# Substitutions in a minibinder against a But2 C-terminal domain-containing protein

The target is the ubiquitin 3 binding protein But2 C-terminal domain-containing protein from leotiomyceta.

Target sequence: MKQLLELSVMLAMTGATVSAAAIPAQKITLTRTNRNCDGSLASTTELNEPFGFANLVKPASGKVVAAVVLQGATPGATYKVRLVQAPKPSPCYDNIPSDTFITDGSGNGNINFQEPVDPSATAVFVALNNLANPNDDYFTTNPKNFPLSPRA

Starting binder sequence: MEVDFSELEEFNSPYAKLLINVVKLFYSGGEPLTEEDYEILFEMLDSFYDEEGVEEFIEKMKELLKKVQ

Computed backbone of the complex, before any changes:
């Protein structure tokens, strides 16, 4: 009896928490990292060198907005960009919305995203892959720098 | 009383298109922005002050947003 009442209260509070707060803007470094669908590190060639940033924010309306700035990457390359709300069931690439940009002669480019918050997600990261070399030319932000729930 | 971006589109800022689109994304739900929404939008704009060539653009953007706030 007591345990069932506690579960009911937690379910109600979870629903209310999702609607409650905006998340302030976080300027998060892009690094040469590749990540699994749960946001964990899959591979890297350099963990700490910055290649631009993603500015992530959650307005009260319940969407995630991203301004993604790639800097110093491969010049003239087409990068596919995804806003990933982790964790996702693997494989996760099926229906993650994506878009592309072509970098300039200095390897720079930028793009915007928005997505409604996924109620099962606990963090957000951005993933970029060079379409010509996706397994070796990639960048992500670290999802620990944009949690969607402080208790998750 | 929608934000008129035409003056901002005349700036030769490297991030002008990016930042105009961020603002448009905030408004894209059709709902009025809350006070908290404006606070986080201004924080996002402020994070770009470190980037070269954007300060005047950001100041003008904030001015226009305050008129519709």
């Amino acid at each position: 009896m007591k345990q069932l009442l506690e579960l009911s209260v937690m379910l109600a509070m979870t629903g209310a928490t999702v609607s409650a707060a905006a998340i302030p803007a976080q300027k998060i470094t892009l690094t040469r990292t590749n990540r699994n669908c749960d946001g964990s590190l899959a591979s890297t060639t350099e963990l700490n060198e910055p290649f631009g940033f993603a500015n992530l924010v959650k307005p009260a309306s319940g969407k995630v907005v991203a301004a993604v700035v790639l800097q110093g990457a491969t010049p003239g390359a087409t990068y596919k960009v995804r806003l990933v709300q982790a964790p996702k069931p693997s494989p996760c690439y099926d229906n993650i919305p994506s878009d592309t940009f072509i970098t300039d002669g200095s390897g720079n480019g930028n793009i915007n995203f928005q997505e409604p918050v996924d109620p099962s997600a606990t963090a957000v990261f951005v993933a970029l892959n060079n379409l010509a070399n996706p397994n070796d030319d990639y960048f992500t932000t670290n999802p620990k720098n944009f949690p969607l729930s402080p208790r998750a | 009383m929608e934000v008129d971006f035409s003056e901002l589109e005349e700036f030769n800022s490297p991030y002008a298109k990016l930042l105009i689109n961020v603002v448009k994304l905030f408004y894209s739900g059709g709902e009025p922005l809350t006070e908290e929404d404006y606070e986080i939008l201004f924080e996002m704009l402020d994070s770009f002050y470190d980037e070269e060539g954007v300060e005047e653009f950001i100041e003008k953007m904030k001015e226009l947003l305050k008129k519709v706030q």

Both the structures and the changes in binding are computed predictions, with no measurement to confirm them.

## Round 1: L25->I, F48->L and E51->L

The binder receives L25->I in helix 1, F48->L in helix 2 and E51->L in the following loop, and predicted affinity increases.

I25 stays against target V65 and Q114 but gives up L25's contact with N112 and backbone hydrogen bond to K63. L48 keeps only F53 of the target patch that F48 covered (F53, N55 and V69). L51 forfeits the glutamate's salt bridge to target K27 and lies across F53 and V69, while binder Y15 lets go of target V69 and Q71. Paired leucines plausibly suit this nonpolar patch, though no single substitution can be credited. All three enter the parent sequence.

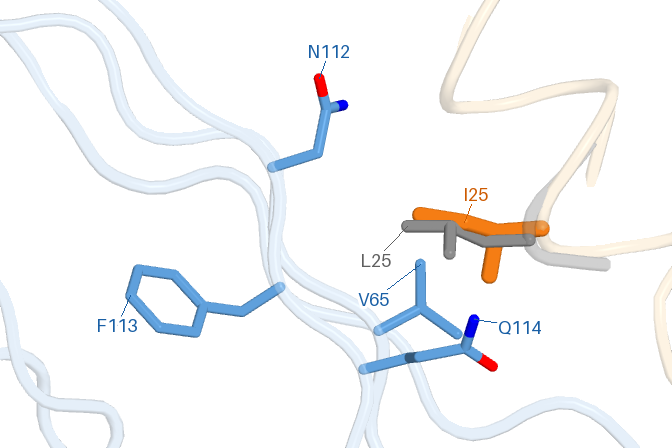
L25->I beside target V65, N112, F113 and Q114, with the old side chain gray, the new one orange and target residues blue. Each close-up shows one of several predicted models, with close polar atoms joined by dashes; the text goes by what most predictions agree on, which may be fewer bonds.

## Round 2: N21->H and E43->N

With N21->H in helix 1 and E43->N in helix 2, the modelled interface deteriorates sharply.

In the parent sequence, N21 rests on target N112 and hydrogen bonds to it, while E43 only brushes target P24 and A25. The variant cannot be placed reliably, so its contacts are unknown. Disrupting the asparagine pairing is one possible cause. Neither substitution is kept.

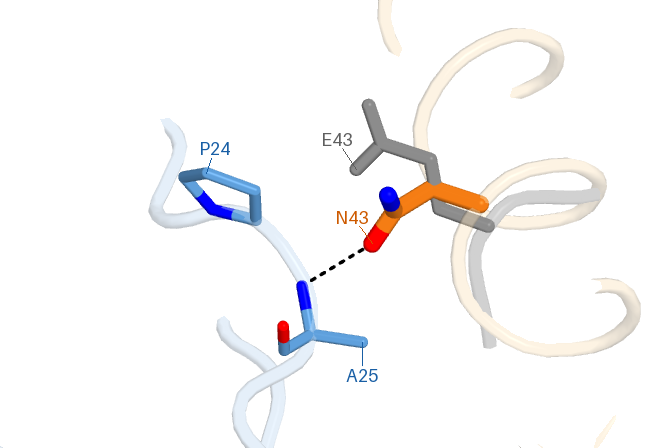
E43->N near target P24 and A25.

## Round 3: G29->D

Predicted affinity increases with G29->D, in the loop between the helices.

The glycine grazes target K63, and the aspartate only grazes S61 and K63. Elsewhere, binder D37 settles against target P59 and A60, and P14 gains a backbone hydrogen bond to target N110, while binder I40 and M44 lose some contacts. A negative charge near the lysine may help, as may a less flexible loop, but no salt bridge appears here. D29 joins the parent sequence.

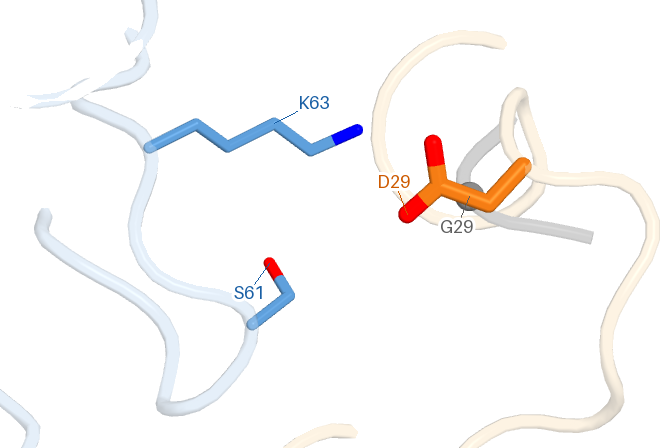
G29->D with target S61 and K63.

## Round 4: S28->E, I40->S and S47->D

Combining the loop substitution S28->E with I40->S and S47->D in helix 2 brings a large decrease in predicted affinity.

Binder position 28 switches its hydrogen bond from target K63 to Q114. Position 40 touches the target lightly either way. D47 retains the serine's hydrogen bond to target N55, but leans on K27 in place of bonding to it through the backbone. Hydrogen bonds from binder P14 and N21 to target N110 and N112 also vanish. This round alone cannot assign blame, and the parent sequence stands.

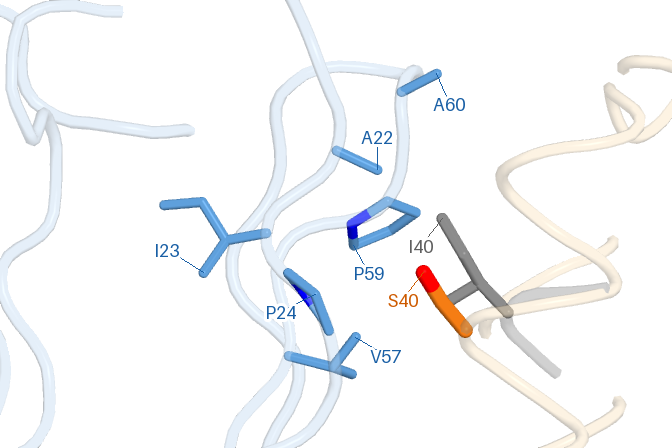
I40->S among target A22, P24, V57 and P59.

## Round 5: S28->E and S47->D

When S28->E and S47->D are made with I40 left in place, the modelled interface deteriorates severely.

The original serines hydrogen bond to the target, S28 to K63 and S47 to K27 and N55. No trustworthy arrangement emerges for the variant. Putting acids beside lysines looks attractive, but opposite charges are apparently not enough here, and the pair is dropped.

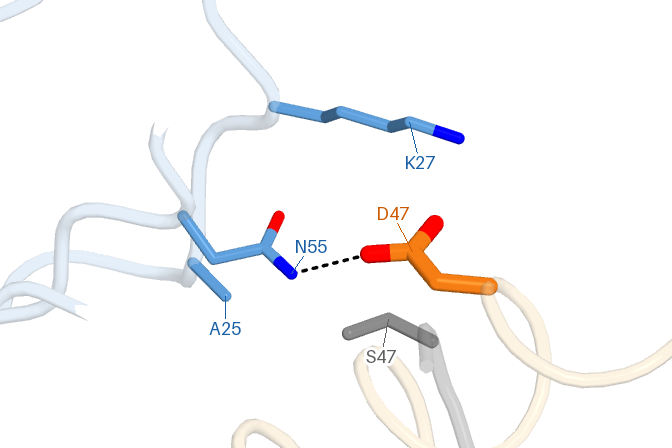
S47->D near target A25, K27 and N55.

## Round 6: P14->L, K17->T and V22->W

This round makes P14->L just before helix 1, plus K17->T and V22->W within it. Predicted affinity decreases steeply.

Binder P14 supplies a backbone hydrogen bond to target N110, while K17 skims target N112 and V22 skims target A67 and N112. The variant's position is too uncertain to read contacts from. Tryptophan may be too bulky, or losing proline may loosen the loop. All three are discarded.

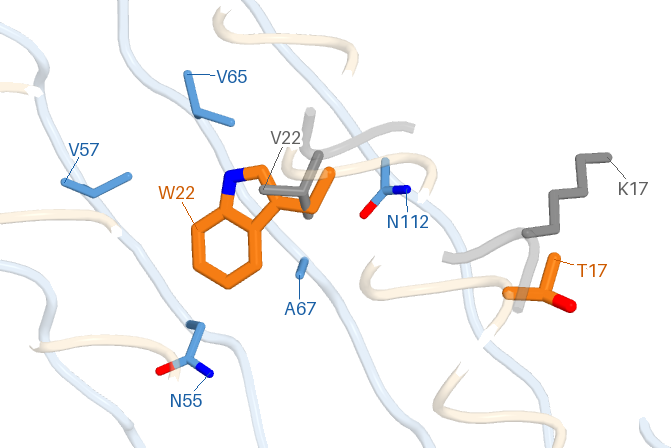
V22->W and K17->T with target V57, V65, A67 and N112.

## Round 7: I40->S and S47->D

Together, I40->S and S47->D leave predicted affinity essentially unchanged, so the parent sequence is retained.

S40 remains a marginal contact. D47 keeps the backbone hydrogen bond to target K27 and rests against K27 and N55, without the serine's bond to N55. Binder D37 loses its hold on target P59 and A60, perhaps offset by new hydrogen bonds from binder S28 and E43 to target Q114 and A25. Round 4 differs only by S28->E, which implicates that substitution in its large loss.

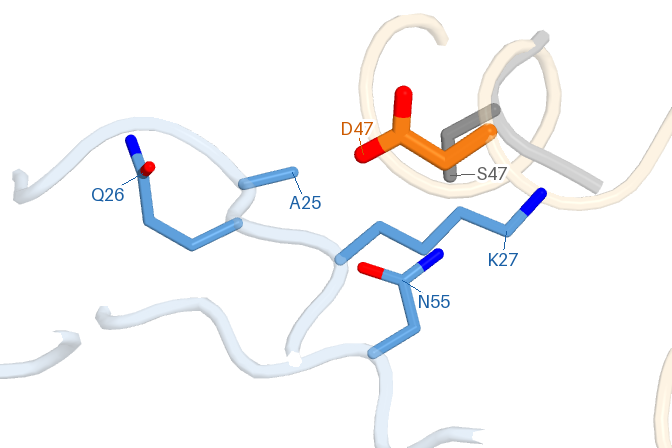
S47->D alongside target A25, Q26, K27 and N55.

## Round 8: Y15->Q and L18->Y

After Y15->Q in the loop and L18->Y in helix 1, the modelled interface deteriorates greatly.

Binder Y15 is by now peripheral, but L18 nestles against target A67, N110 and I111 and makes a backbone hydrogen bond to N112. The variant has no dependable binding mode. A larger, hydroxyl-bearing ring may fit the leucine's site poorly, although Q15 could contribute. Neither is carried forward.

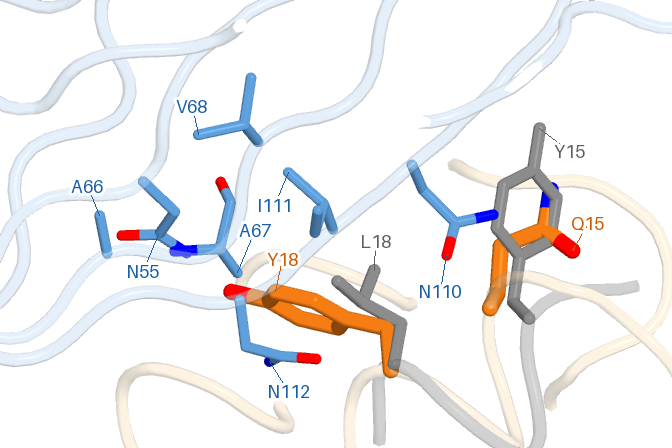
L18->Y and Y15->Q, laid onto the earlier design's pose, near target A67, N110, I111 and N112.

## Round 9: L18->H and E36->I

Pairing L18->H with E36->I in helix 2 decreases predicted affinity by a wide margin.

Binder E36 lies against target A22 alone, whereas L18 is well seated on the strands. Again the complex cannot be modelled with confidence. Both variants with a polar ring at position 18 fare badly, suggesting a preference for leucine, though neither tests it alone. The parent sequence stays.

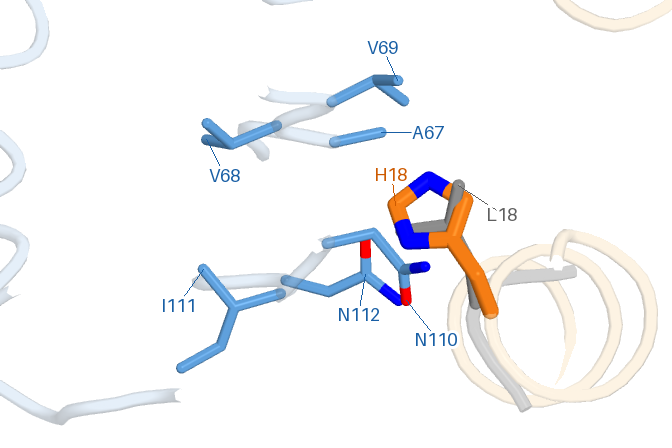
L18->H beside target A67, V69, N110, I111 and N112.

## Round 10: K17->R and F26->I

Helix 1 takes K17->R and F26->I, and predicted affinity decreases strongly.

Like the lysine, R17 hardly reaches target N112. F26 spans target V57 and P59, but I26 holds only P59. Despite some new packing elsewhere, binder P14 loses its bond to target N110, and binder D37 leaves P59. The likeliest reading is that a short, branched side chain cannot cover this nonpolar surface as the ring does, but the arginine is not ruled out. Both are set aside.

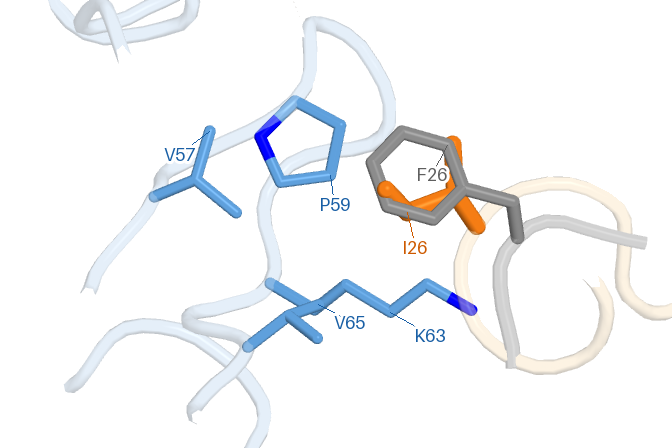
F26->I with target V57, P59, K63 and V65.

## Round 11: S47->D

On its own, S47->D makes the modelled interface deteriorate, and it is not adopted.

D47 preserves the backbone hydrogen bond to target K27 and adds packing there, but loses the hydrogen bond to N55. Serine's small hydroxyl, which can donate as well as accept, may suit that amide better. Since round 7 is neutral, I40->S appears to compensate in that setting, for reasons the contacts leave unclear.

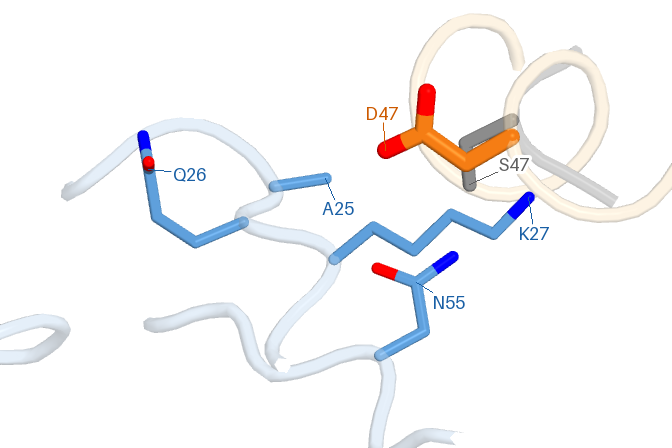
S47->D and neighboring target residues A25, Q26, K27 and N55.

## Round 12: N21->E and E43->T

The substitutions N21->E and E43->T produce a major decrease in predicted affinity.

As in round 2, the binder asparagine that pairs with target N112 is replaced along with a glutamate that scarcely meets target P24, and no reliable complex results. The repetition suggests that N21's amide matters, but position 43 changes both times and could share responsibility. The parent sequence is unchanged.

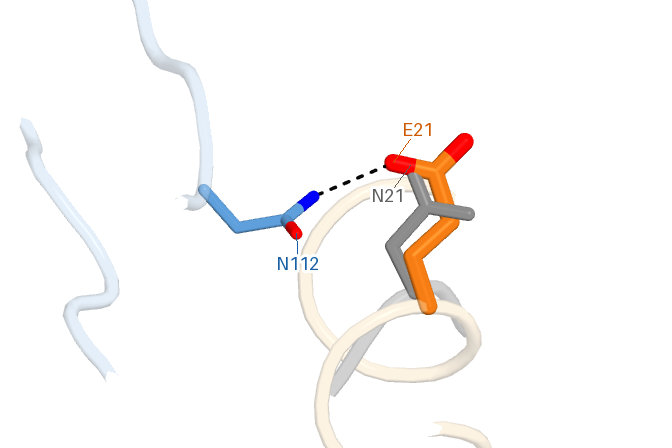
N21->E opposite target N112.

## Round 13: E36->Y and M44->Q

With E36->Y and M44->Q, both in helix 2, the modelled interface deteriorates drastically.

Binder E36 contacts target A22, and M44 stretches across target A25, N55 and V57. Where the variant sits is uncertain. Burying a polar amide in the methionine's partly nonpolar site could be costly, as could extra bulk at position 36. Neither is kept.

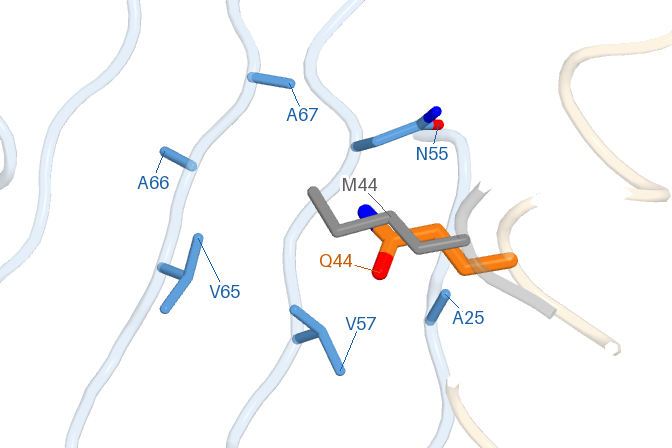
M44->Q among target A25, N55, V57 and A67.

## Round 14: S28->E

Made alone, S28->E decreases predicted affinity sharply.

As in round 4, the serine's hydrogen bond to target K63 gives way to a glutamate bond to Q114. Binder D37 also loses packing against target A60, as does M44 against target A25. The longer, charged side chain may shift the loop and, with it, helix 2. S28 remains in the parent sequence.

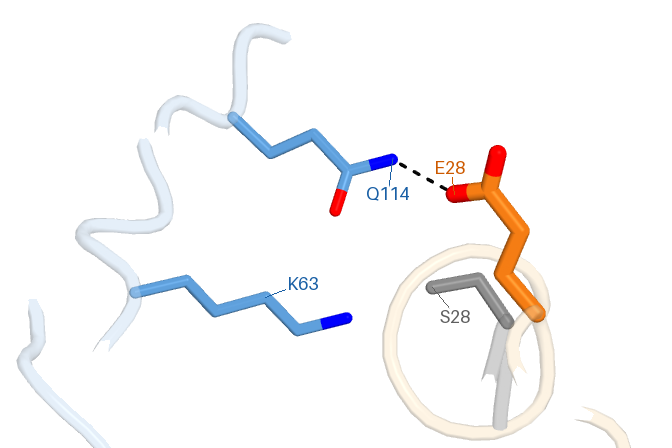
S28->E with target K63 and Q114.

## Round 15: Y27->F

Removing a hydroxyl from the binder loop through Y27->F decreases predicted affinity.

Neither ring contacts the target consistently, so direct contacts do not explain this. Binder P14 loses its bond to target N110, and D37 its packing against target P59 and A60, which hints at an indirect effect on the binder's shape. The tyrosine is retained.

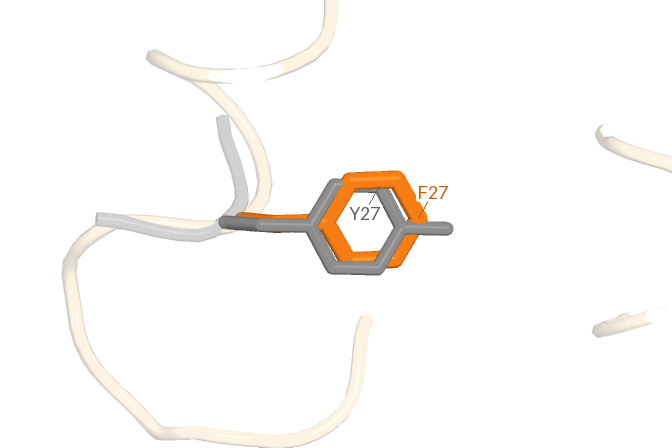
Y27->F, with no target residue close enough to draw.

## Round 16: I25->H and M44->A

When I25->H in helix 1 is combined with M44->A in helix 2, the modelled interface improves.

H25 keeps what I25 has at this stage, a backbone hydrogen bond to target K63 and packing against V65 and Q114. It adds contact with target N112 and F113, plus a hydrogen bond to the F113 backbone. Histidine may suit this strand because it can both pack and bond through its ring.

A44 surrenders the methionine's packing and makes a backbone hydrogen bond to target N55. Binder F26 reaches target V65 and Y27 gains a backbone bond to target K63, while binder P14 and S28 lose their hydrogen bonds. The two substitutions share the credit and enter the parent sequence.

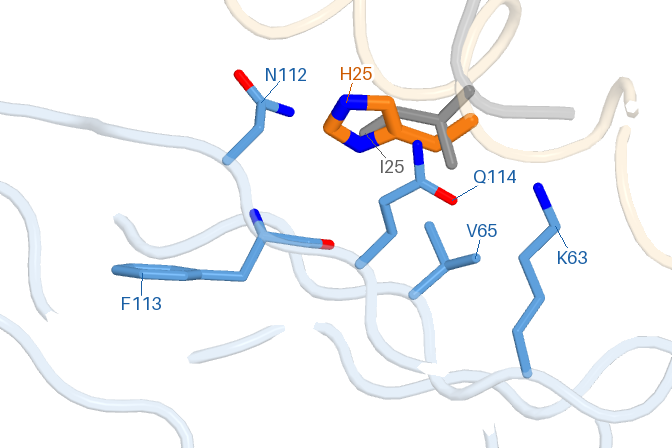
I25->H beside target K63, V65, N112, F113 and Q114.

## Round 17: H25->I and I40->S

The reversion H25->I, together with I40->S, greatly decreases predicted affinity.

Isoleucine loses the histidine's contacts with target N112 and F113, including the hydrogen bond. S40 meets target P59, where I40 made only glancing contacts nearby, while binder D37 loses P59 and its bond to target A60. Binder Y27 also releases target K63, although S28 gains bonds to target K63 and Q114. This fits an important role for H25 without isolating it. The parent sequence holds.

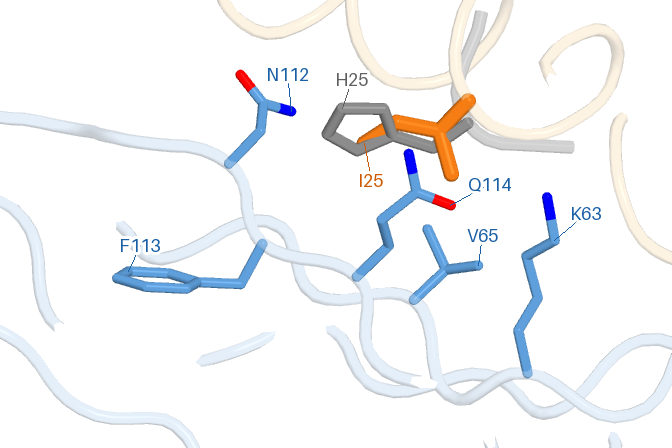
H25->I near target K63, V65, N112, F113 and Q114.

## Round 18: I40->S and A44->M

With I40->S and the reversion A44->M, the modelled interface deteriorates, and neither is adopted.

M44 keeps the backbone bond to target N55 and adds packing against N55, V57, V65, A66 and A67, while S40 makes only faint contact. However, binder Y27 loses its bond to target K63, and D37 its packing against target P59 and A60. Extra packing at one site may come at the expense of others, though either substitution could be responsible.

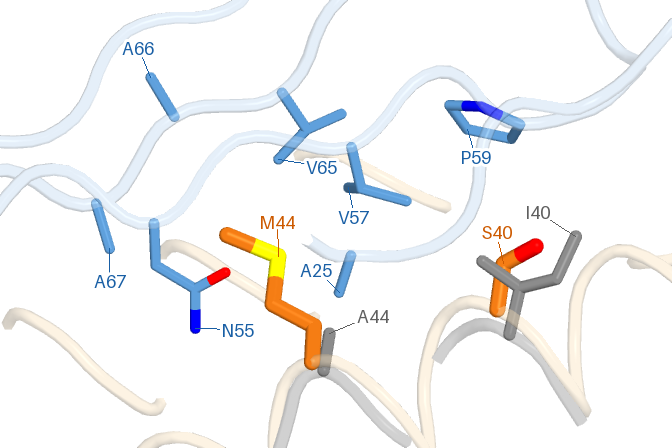
A44->M and I40->S with target N55, V57, P59, V65 and A67.

## The resulting design

The best design carries L25->H (by way of isoleucine), G29->D, M44->A, F48->L and E51->L. Its predicted affinity is far higher than the starting binder's, and its interface is modelled with confidence.

Final sequence: MEVDFSELEEFNSPYAKLLINVVKHFYSDGEPLTEEDYEILFEALDSLYDLEGVEEFIEKMKELLKKVQ

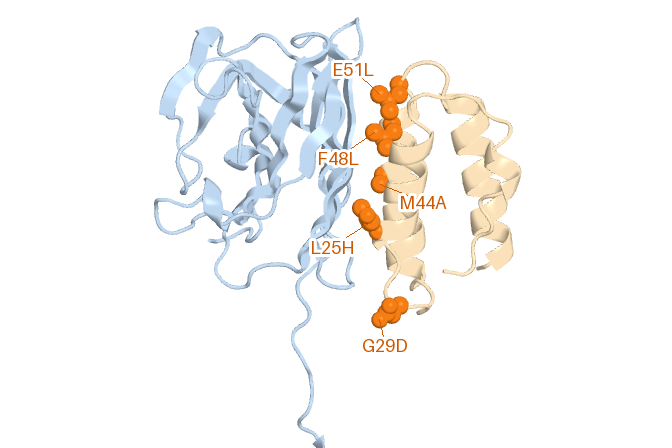
The final complex, with the target pale blue, the binder pale orange and side chains that differ from the start as orange spheres.

## What this target wants from a binder

On binder helix 1, the predictions favor a mix of packing and hydrogen bonding: aliphatic L18 against target A67, N110 and I111, the N21 amide paired with target N112, a histidine at 25 bonding to the target F113 backbone, and aromatic F26 across target V57, P59 and V65. These preferences all come from combined substitutions.

In the connecting loop, single substitutions support tyrosine over phenylalanine at 27, serine over glutamate at 28 and aspartate over glycine at 29, all near target K63.

From helix 2 onward, the favored model has D37 bonding to the backbone of target A60 and S61, a small alanine at 44 alongside H25, and S47 bonding to target K27 and N55. Binder D50 forms a salt bridge with K27, and leucines at 48 and 51 cover target F53 and V69. D37 and D50 are never varied, so their roles rest on contacts alone.

The predictions argue most directly against S28->E, Y27->F and a lone S47->D. More tentatively, they disfavor polar rings at 18, replacing N21, a bulky residue at 22, a smaller one at 26 and glutamine at 44.